# Side-chain replacements in a minibinder against a Prevotellaceae aspartyl protease family protein

The target was an aspartyl protease family protein from Prevotellaceae, or possibly one domain of it.

Target sequence: MESKALFSITFREPVRQLFSYVNIIHPITGQAKKIIALWDTGCTTSVITAPLAQELQLTQKDLSTFRGLGTVQQRPTYNLLLQFQKNIPAVPLHVVETDFIENEIDMLIGMDLIIQGDFHITGKDGNISFSFDYKGYQYPVLSTT

Starting minibinder: SERAELINRFIDLFIAAQRSVEAAEEFLRFAAEVFGDDDGLEGDEGESPEERRRRLARASFRAFDRFQRKYLRIR

Co-folded model of the target and the binder:
Amino acid sequence: MESKALFSITFREPVRQLFSYVNIIHPITGQAKKIIALWDTGCTTSVITAPLAQELQLTQKDLSTFRGLGTVQQRPTYNLLLQFQKNIPAVPLHVVETDFIENEIDMLIGMDLIIQGDFHITGKDGNISFSFDYKGYQYPVLSTT
Amino acid sequence: SERAELINRFIDLFIAAQRSVEAAEEFLRFAAEVFGDDDGLEGDEGESPEERRRRLARASFRAFDRFQRKYLRIR
């Protein structure tokens, strides 16, 4: 059965950040943890915090190069499964480790995932909603029009 | 373990498949070895480039969903 469940969040207060609970799942052991992720279109690569990676005992894949303000750092990367809701199939994602994001935020979900589906943000009557319908990467042509 | 290596390879190839048509074909060939069929690997005559990209993307998701159901145990 193909799930048609749409992941959608409606905030009942004015917010300046888009966040949601998600389940992070170790792809080998199946160990899962419900965490708060921040959806960030300004981030090209999704990241998780080092404490989260350690708690789930995620297996390091490689080192990835990060560029900060005038510095280049190497950080561990991990494969994980990300599940937005229990009835939505989990999505694999390759993430990079970081030391800290924000209080109570364990993950940034960046454009690497967001471009793999339909992402909508609406503001209506002071209420912000967003939705994500994971459809898969449609292989956008890098050439311009 | 053999299971861990299979899972890691399937995930690595699927993630790469989201980035190019060539990688998607490689993923589907690997999936065909694993499942013993070639669902979506071949296209119809006269298929446009856009139809080909769409076919490969859909087949990649079907293969990964099938893999998830068979080999992944989410607790």

All structures and binding effects described here were computed, and none was measured.

## p.Ile15Glu

With p.Ile15Glu, the binder was predicted to grip the target far more loosely than the starting design, which remained the incumbent. Ile15, in the binder's first helix, had rested against target Pro92, Leu93 and His94. The glutamate design could not be placed reliably, plausibly because burying a charge on this largely nonpolar patch was costly.

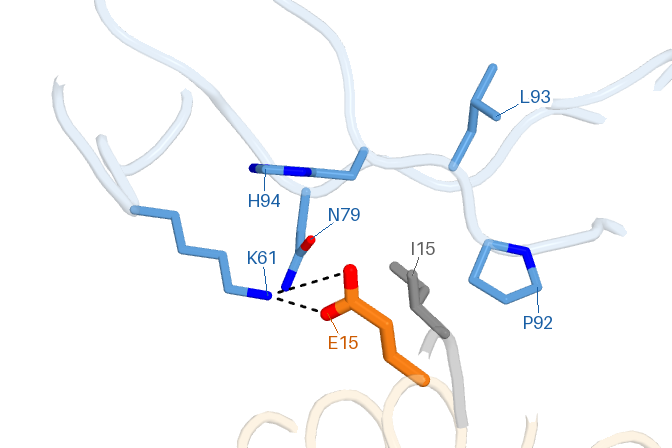
The p.Ile15Glu site, with the old side chain gray, the new one orange, and target Lys61, Asn79, Pro92, Leu93 and His94 blue. Only one of the repeated predictions is pictured each time, with dashes for its possible hydrogen bonds; the text goes by what most predictions agree on, which may be fewer bonds.

## p.Ile15Ala/p.Arg54Thr

Predicted affinity worsened sharply with p.Ile15Ala/p.Arg54Thr, and the pair was discarded. No dependable binding arrangement emerged. Binder Arg54, in helix 3, had made no lasting target contact, so suspicion fell on alanine being too small to cover the isoleucine's patch, although the two replacements were not separated.

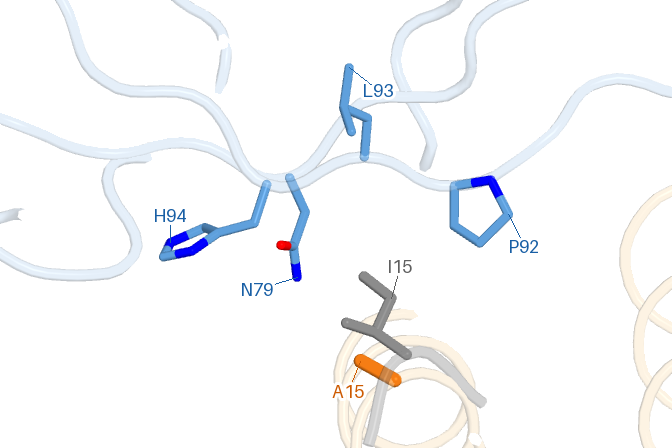
The p.Ile15Ala site with target Asn79, Pro92, Leu93 and His94.

## p.Gln68Tyr

As for p.Gln68Tyr, the design was modelled to bind much like the incumbent, which stayed. In helix 3, glutamine's hydrogen bond to the backbone of target Ala90 gave way to a tyrosine lying against Pro89 and Ala90. Binder Ile74 also lost contact with target Ile25, so gains and losses may have cancelled.

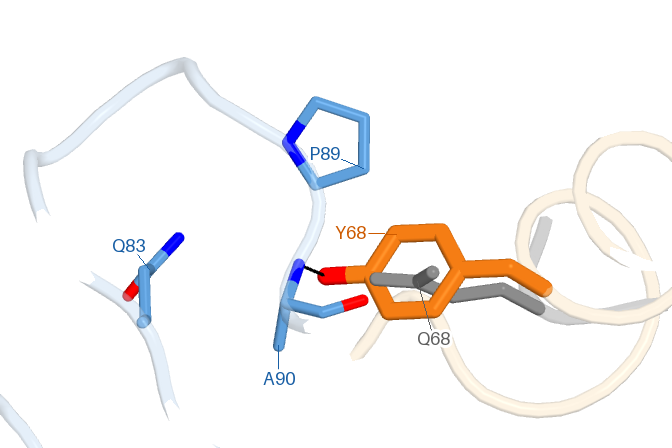
The p.Gln68Tyr site with target Gln83, Pro89 and Ala90.

## p.Phe14Tyr

The p.Phe14Tyr design performed far better in prediction and became the incumbent. The helix 1 ring kept its contact with target Pro92, while the added hydroxyl formed a hydrogen bond to target Tyr134. The backbone of binder Ser20 gained a hydrogen bond to target Gln138, and binder Arg53 met target Pro140. The benefit probably came from adding a polar interaction without sacrificing existing packing.

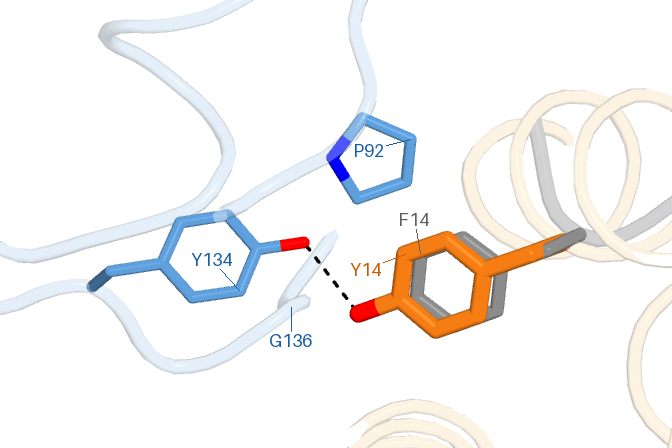
The p.Phe14Tyr site with target Pro92, Tyr134 and Gly136.

## p.Phe64Glu/p.Arg75Ile

Once p.Phe64Glu/p.Arg75Ile was made, the expected grip was far looser, and the incumbent stood. Phe64 in helix 3 had covered target Leu81 and Pro92, whereas glutamate formed a salt bridge with target Lys4. The binder's terminal residue lost its backbone hydrogen bond with target Gly30, binder Ser20 lost its bond to target Gln138, and the binder shifted position. The salt bridge apparently could not repay these combined losses.

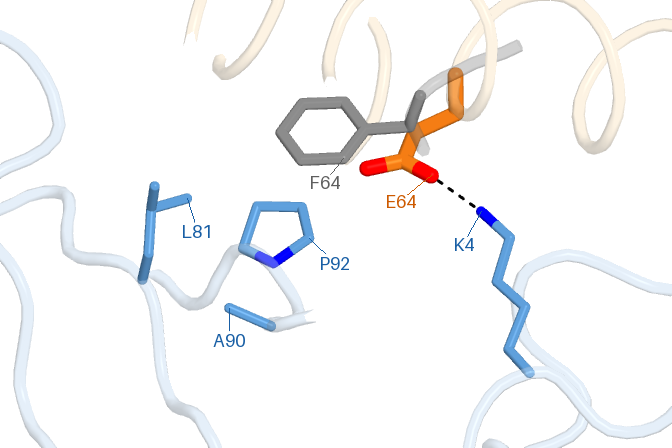
The p.Phe64Glu site with target Lys4, Leu81, Ala90 and Pro92.

## p.Ile7Met/p.Phe61Leu

Computed affinity worsened with p.Ile7Met/p.Phe61Leu, and this design was set aside. In helix 1, Met7 kept target Ile28 but lost Pro27; in helix 3, Leu61 kept target Tyr134 but lost Pro89. Binder Asn8 reached target Ile28 as binder Arg3 and Ala4 left it, and binder Ile11 left target Pro92. Either replacement could have been responsible for the decline.

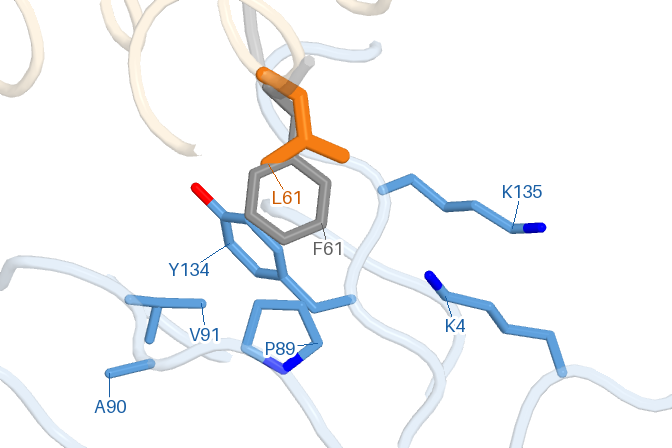
The p.Phe61Leu site with target Lys4, Pro89, Ala90, Val91, Tyr134 and Lys135.

## p.Phe61Leu/p.Phe64Trp

In the case of p.Phe61Leu/p.Phe64Trp, binding was predicted to be tighter, and both helix 3 replacements entered the incumbent. Trp64 preserved the contacts with target Leu81 and Pro92 and added a hydrogen bond to the Ala90 backbone, something an indole can donate and a phenyl ring cannot. Leu61 kept target Tyr134 and exchanged Pro89 for Lys135.

The gain came although binder Ile11 lost target Pro92 and binder Arg53 lost target Pro140. Tryptophan's new bond was a plausible cause, but neither replacement was tested alone.

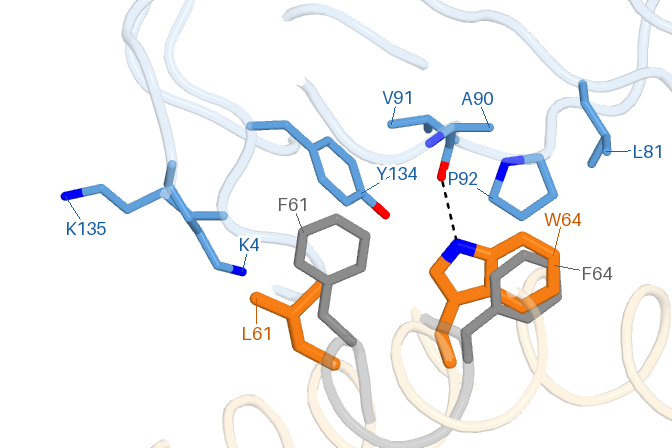
The p.Phe61Leu/p.Phe64Trp sites with target Leu81, Ala90, Pro92, Tyr134 and Lys135.

## p.Ile11Thr/p.Gln68Met

Against the target, p.Ile11Thr/p.Gln68Met was predicted to perform far worse and was dropped. Ile11 in helix 1 had contacted target Pro27 and Asn79, while binder Gln68 had lain against target Pro89 and Ala90, bonding to the latter's backbone. Threonine offered less nonpolar surface and methionine no equivalent hydrogen bond, but without a trustworthy complex these explanations remained tentative.

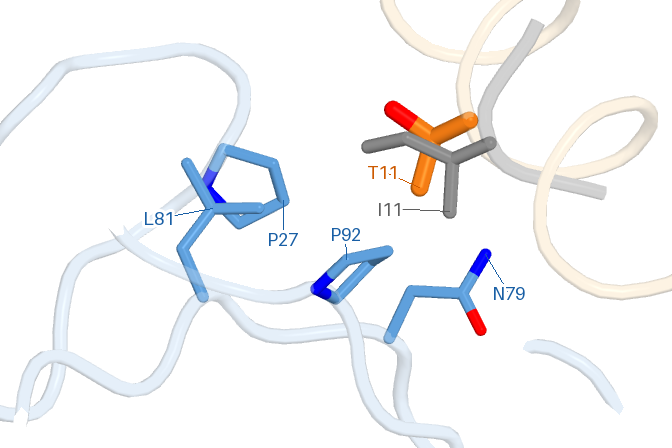
The p.Ile11Thr site with target Pro27, Asn79, Leu81 and Pro92.

## p.Gln18Thr

With p.Gln18Thr, the binder was expected to grip about as tightly as the incumbent, which was retained. This helix 1 position still touched target Gln116 and added Gly136, while binder Asp65 lost target Met1. A shorter polar side chain seemed to be tolerated here.

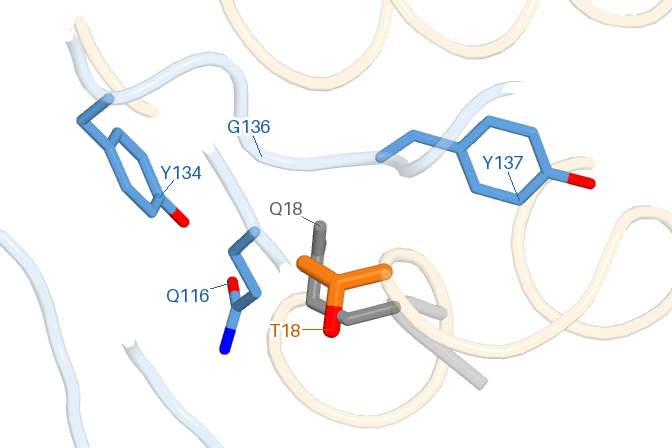
The p.Gln18Thr site with target Gln116, Tyr134, Gly136 and Tyr137.

## p.Ser20Lys/p.Val21Pro

Predicted affinity was roughly maintained with p.Ser20Lys/p.Val21Pro, which was not adopted. Binder Ser20, in a loop, had only grazed target Tyr139, and Val21 in helix 2 had leaned against it. Neither new residue engaged the target consistently, suggesting that the old contacts contributed little.

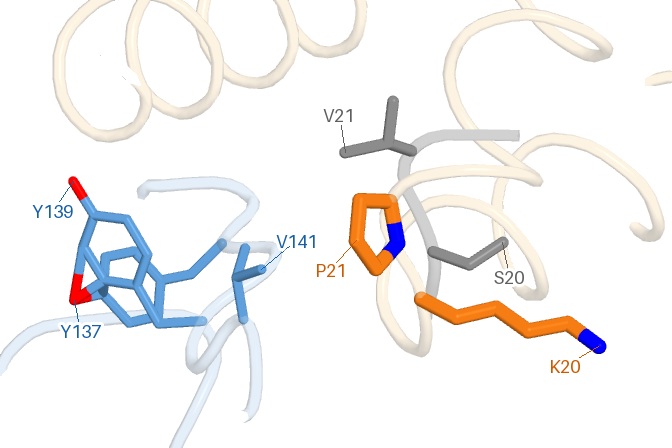
The p.Ser20Lys/p.Val21Pro sites with target Tyr137, Tyr139 and Val141.

## p.Trp64Lys

For p.Trp64Lys, modelled binding was far looser, so tryptophan stayed. Its ring had covered target Leu81 and Pro92 and bonded to the Ala90 backbone, whereas the lysine design found no convincing placement. Together with the earlier glutamate design, this suggested that the patch favored a broad nonpolar ring over a charge of either sign.

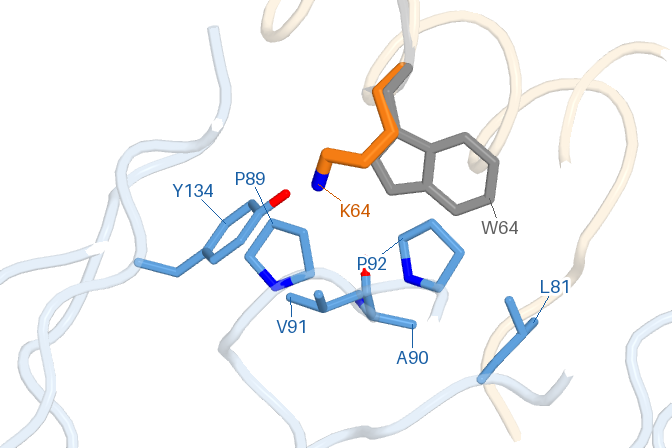
The p.Trp64Lys design laid onto the incumbent's pose, with target Leu81, Pro89, Ala90, Val91, Pro92 and Tyr134.

## p.Leu72Phe

The p.Leu72Phe design performed worse than the incumbent in prediction and was rejected. In helix 3, phenylalanine retained leucine's contact with target Leu81 and also reached Pro27, but binder Ile74 lost its own contact with Leu81. The larger ring may have crowded out that neighbor.

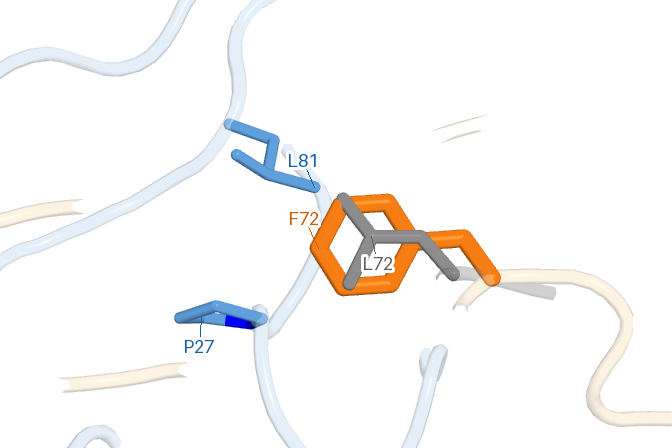
The p.Leu72Phe site with target Pro27 and Leu81.

## p.Asn8Asp/p.Trp64Phe

Once p.Asn8Asp/p.Trp64Phe was made, the predicted grip about matched that of the incumbent, which was kept. Position 8 in helix 1 exchanged a glancing contact with target Ile28 for a salt bridge with target Lys61. Binder Phe64 retained target Pro92 but lost Leu81 and the Ala90 hydrogen bond, and binder Asp65 left target Met1. The salt bridge may have offset the smaller ring.

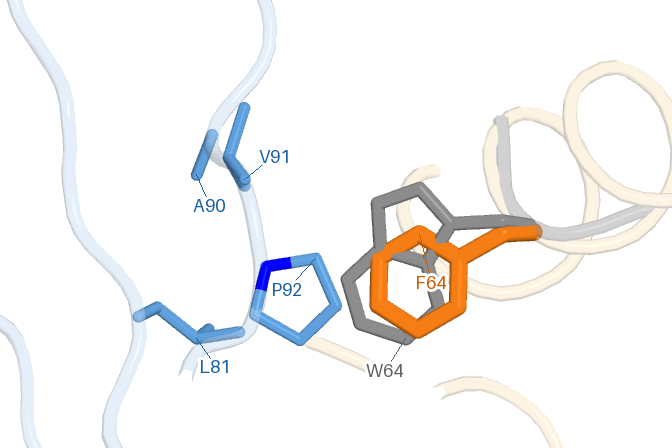
The p.Trp64Phe site with target Leu81, Ala90, Val91 and Pro92.

## p.Arg53Leu/p.Leu72Trp

Computed affinity fell with p.Arg53Leu/p.Leu72Trp, and neither helix 3 replacement was kept. Position 53 moved from target Tyr139 to Pro140. Trp72 kept target Leu81 and added both packing and a backbone hydrogen bond at Pro27, yet binder Ile74 again lost Leu81. The resemblance to the Phe72 design suggested excess bulk, though removing Arg53 could also have mattered.

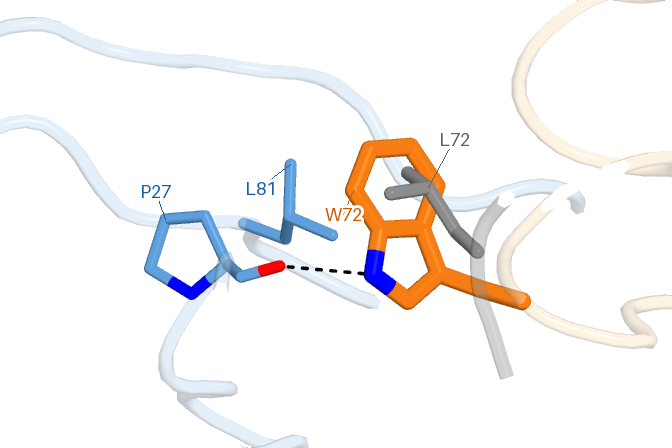
The p.Leu72Trp site with target Pro27 and Leu81.

## p.Ala17Trp/p.Gln18Ile

As for p.Ala17Trp/p.Gln18Ile, binding was predicted to be looser, leaving the incumbent in place. In helix 1, Trp17 reached target Gly136 and Tyr137 where alanine had lacked a stable partner, and Ile18 kept target Gln116 while adding Tyr137. Binder Leu61 gained target Gly136, and binder Asp65 lost target Met1. These changes, mostly gains, did not explain the decline.

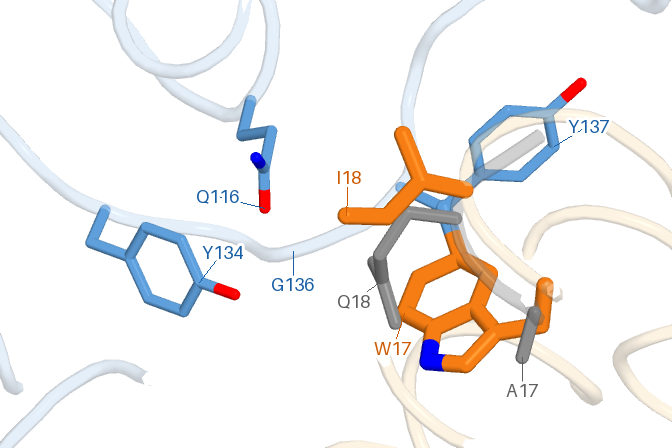
The p.Ala17Trp/p.Gln18Ile sites with target Gln116, Tyr134, Gly136 and Tyr137.

## p.Val21Met

The p.Val21Met design was predicted to perform on par with the incumbent and was not carried forward. Methionine gave up valine's contact with target Tyr139, while binder Ile11 regained target Pro92. As with proline, position 21 appeared to matter little.

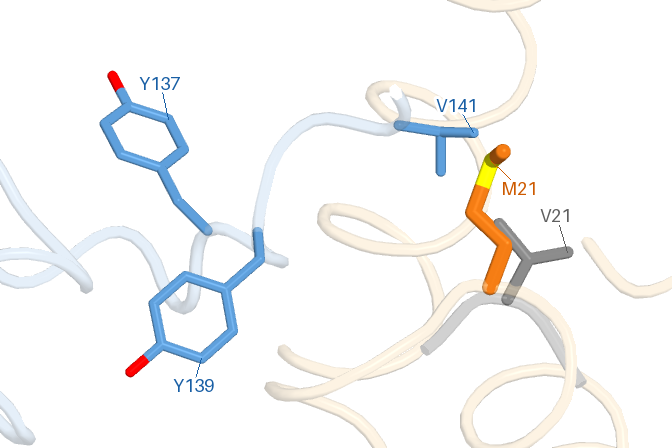
The p.Val21Met site with target Tyr137, Tyr139 and Val141.

## p.Ile7Arg/p.Ile15Lys

With p.Ile7Arg/p.Ile15Lys, the binder was expected to grip far more loosely, and both isoleucines stayed. Binder Ile7 had covered target Pro27 and Ile28, and binder Ile15 the target strand from Pro92 to His94. The charged design yielded no reliable complex. Although the replacements were not separated, the result fitted the apparent need for nonpolar bulk at position 15.

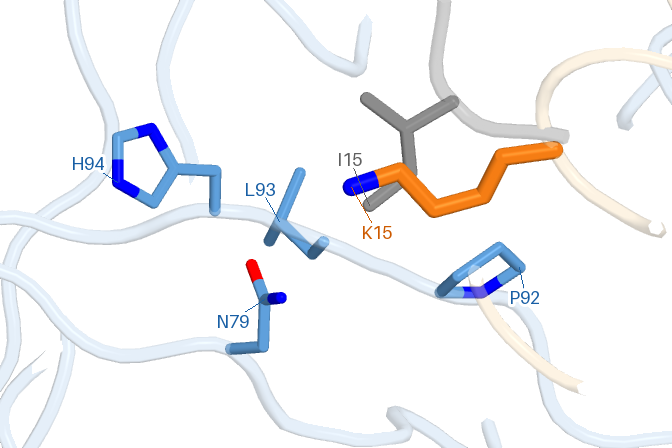
The p.Ile15Lys site with target Asn79, Pro92, Leu93 and His94.

## p.Leu72Glu

Predicted affinity worsened with p.Leu72Glu, so leucine was retained. Glutamate made no persistent contact, and target Leu81 lost both this partner and binder Ile74. Binder Asp65 also left target Met1, while binder Tyr71 gained a hydrogen bond to the backbone of target Pro27. A carboxylate was probably a poor match for the nonpolar Leu81.

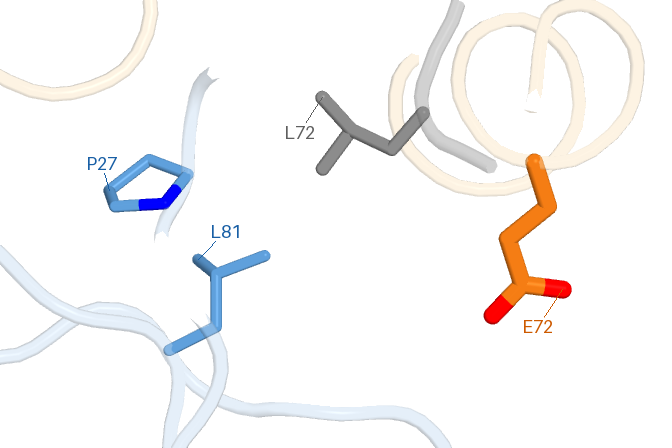
The p.Leu72Glu site with target Pro27 and Leu81.

## p.Ala4Asp/p.Gln68Tyr

Against the target, p.Ala4Asp/p.Gln68Tyr was predicted to perform better and became the incumbent. Asp4 in helix 1 touched target Ile28, as alanine had. Binder Tyr68 lay against target Pro89 and Ala90 without glutamine's hydrogen bond. Binder Ile11 and Tyr14 gained packing against target Pro92 and Tyr134, respectively, and the backbone of binder Ala17 bonded to target Tyr139.

Binder Arg3 lost its bond to target Ile28, and binder Ile74 lost target Leu81, so that contact was evidently not essential. Tyr68 alone had made little difference in the starting design. The gain could therefore have reflected Asp4, the pairing, or a better fit for tyrosine among the replacements accepted since.

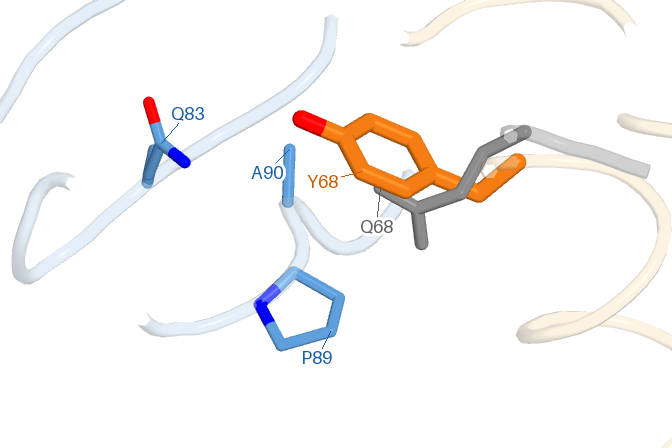
The p.Gln68Tyr site with target Gln83, Pro89 and Ala90.

## The resulting design and the target's preferences

The best design overall carried p.Ala4Asp/p.Phe14Tyr/p.Phe61Leu/p.Phe64Trp/p.Gln68Tyr. It was predicted to bind far better than the starting minibinder, and its interface was modelled with confidence.

Final sequence: SERDELINRFIDLYIAAQRSVEAAEEFLRFAAEVFGDDDGLEGDEGESPEERRRRLARASLRAWDRFYRKYLRIR

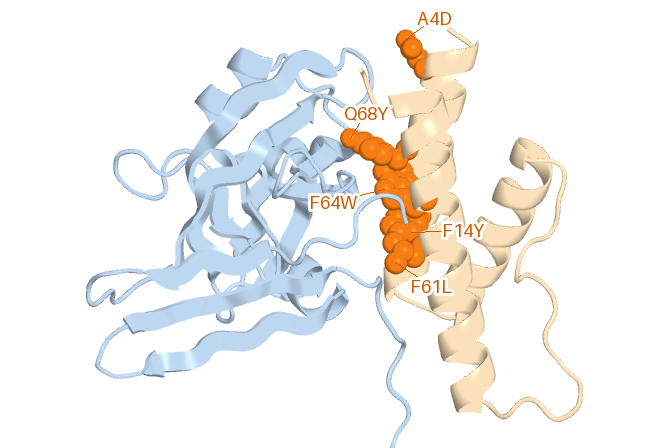
The whole final complex, with the target pale blue, the binder pale orange and the side chains that differ from the start as orange spheres.

The predictions favored a mainly nonpolar face on binder helices 1 and 3, gathered around target Pro92 and extending to Leu81, Pro27 and Ile28. On helix 1, they favored isoleucine at 15 and, on the weaker evidence of paired replacements, at 7 and 11. The clearest single gain was tyrosine at 14, which combined ring packing with a hydrogen bond to target Tyr134. Binder Asp12 paired with target Lys61 and Asn79 but was never varied.

On helix 3, the predictions favored an aromatic residue at 64, best represented by tryptophan alongside Leu61, and a moderately sized aliphatic side chain, leucine, at 72. Tyr68 was favored in a design that also carried Asp4. Binder positions 20 and 21 tolerated change, and 18 accepted threonine.

The predictions disfavored charge at binder positions 15 and 64, and glutamate or large rings at 72. They also disfavored the paired designs containing Ala15, Thr11 with Met68, or Trp17 with Ile18. Added bulk did not reliably help even when it made new contacts, whereas a hydrogen-bonding group on a ring that kept its packing accompanied stronger predicted binding at both 14 and 64.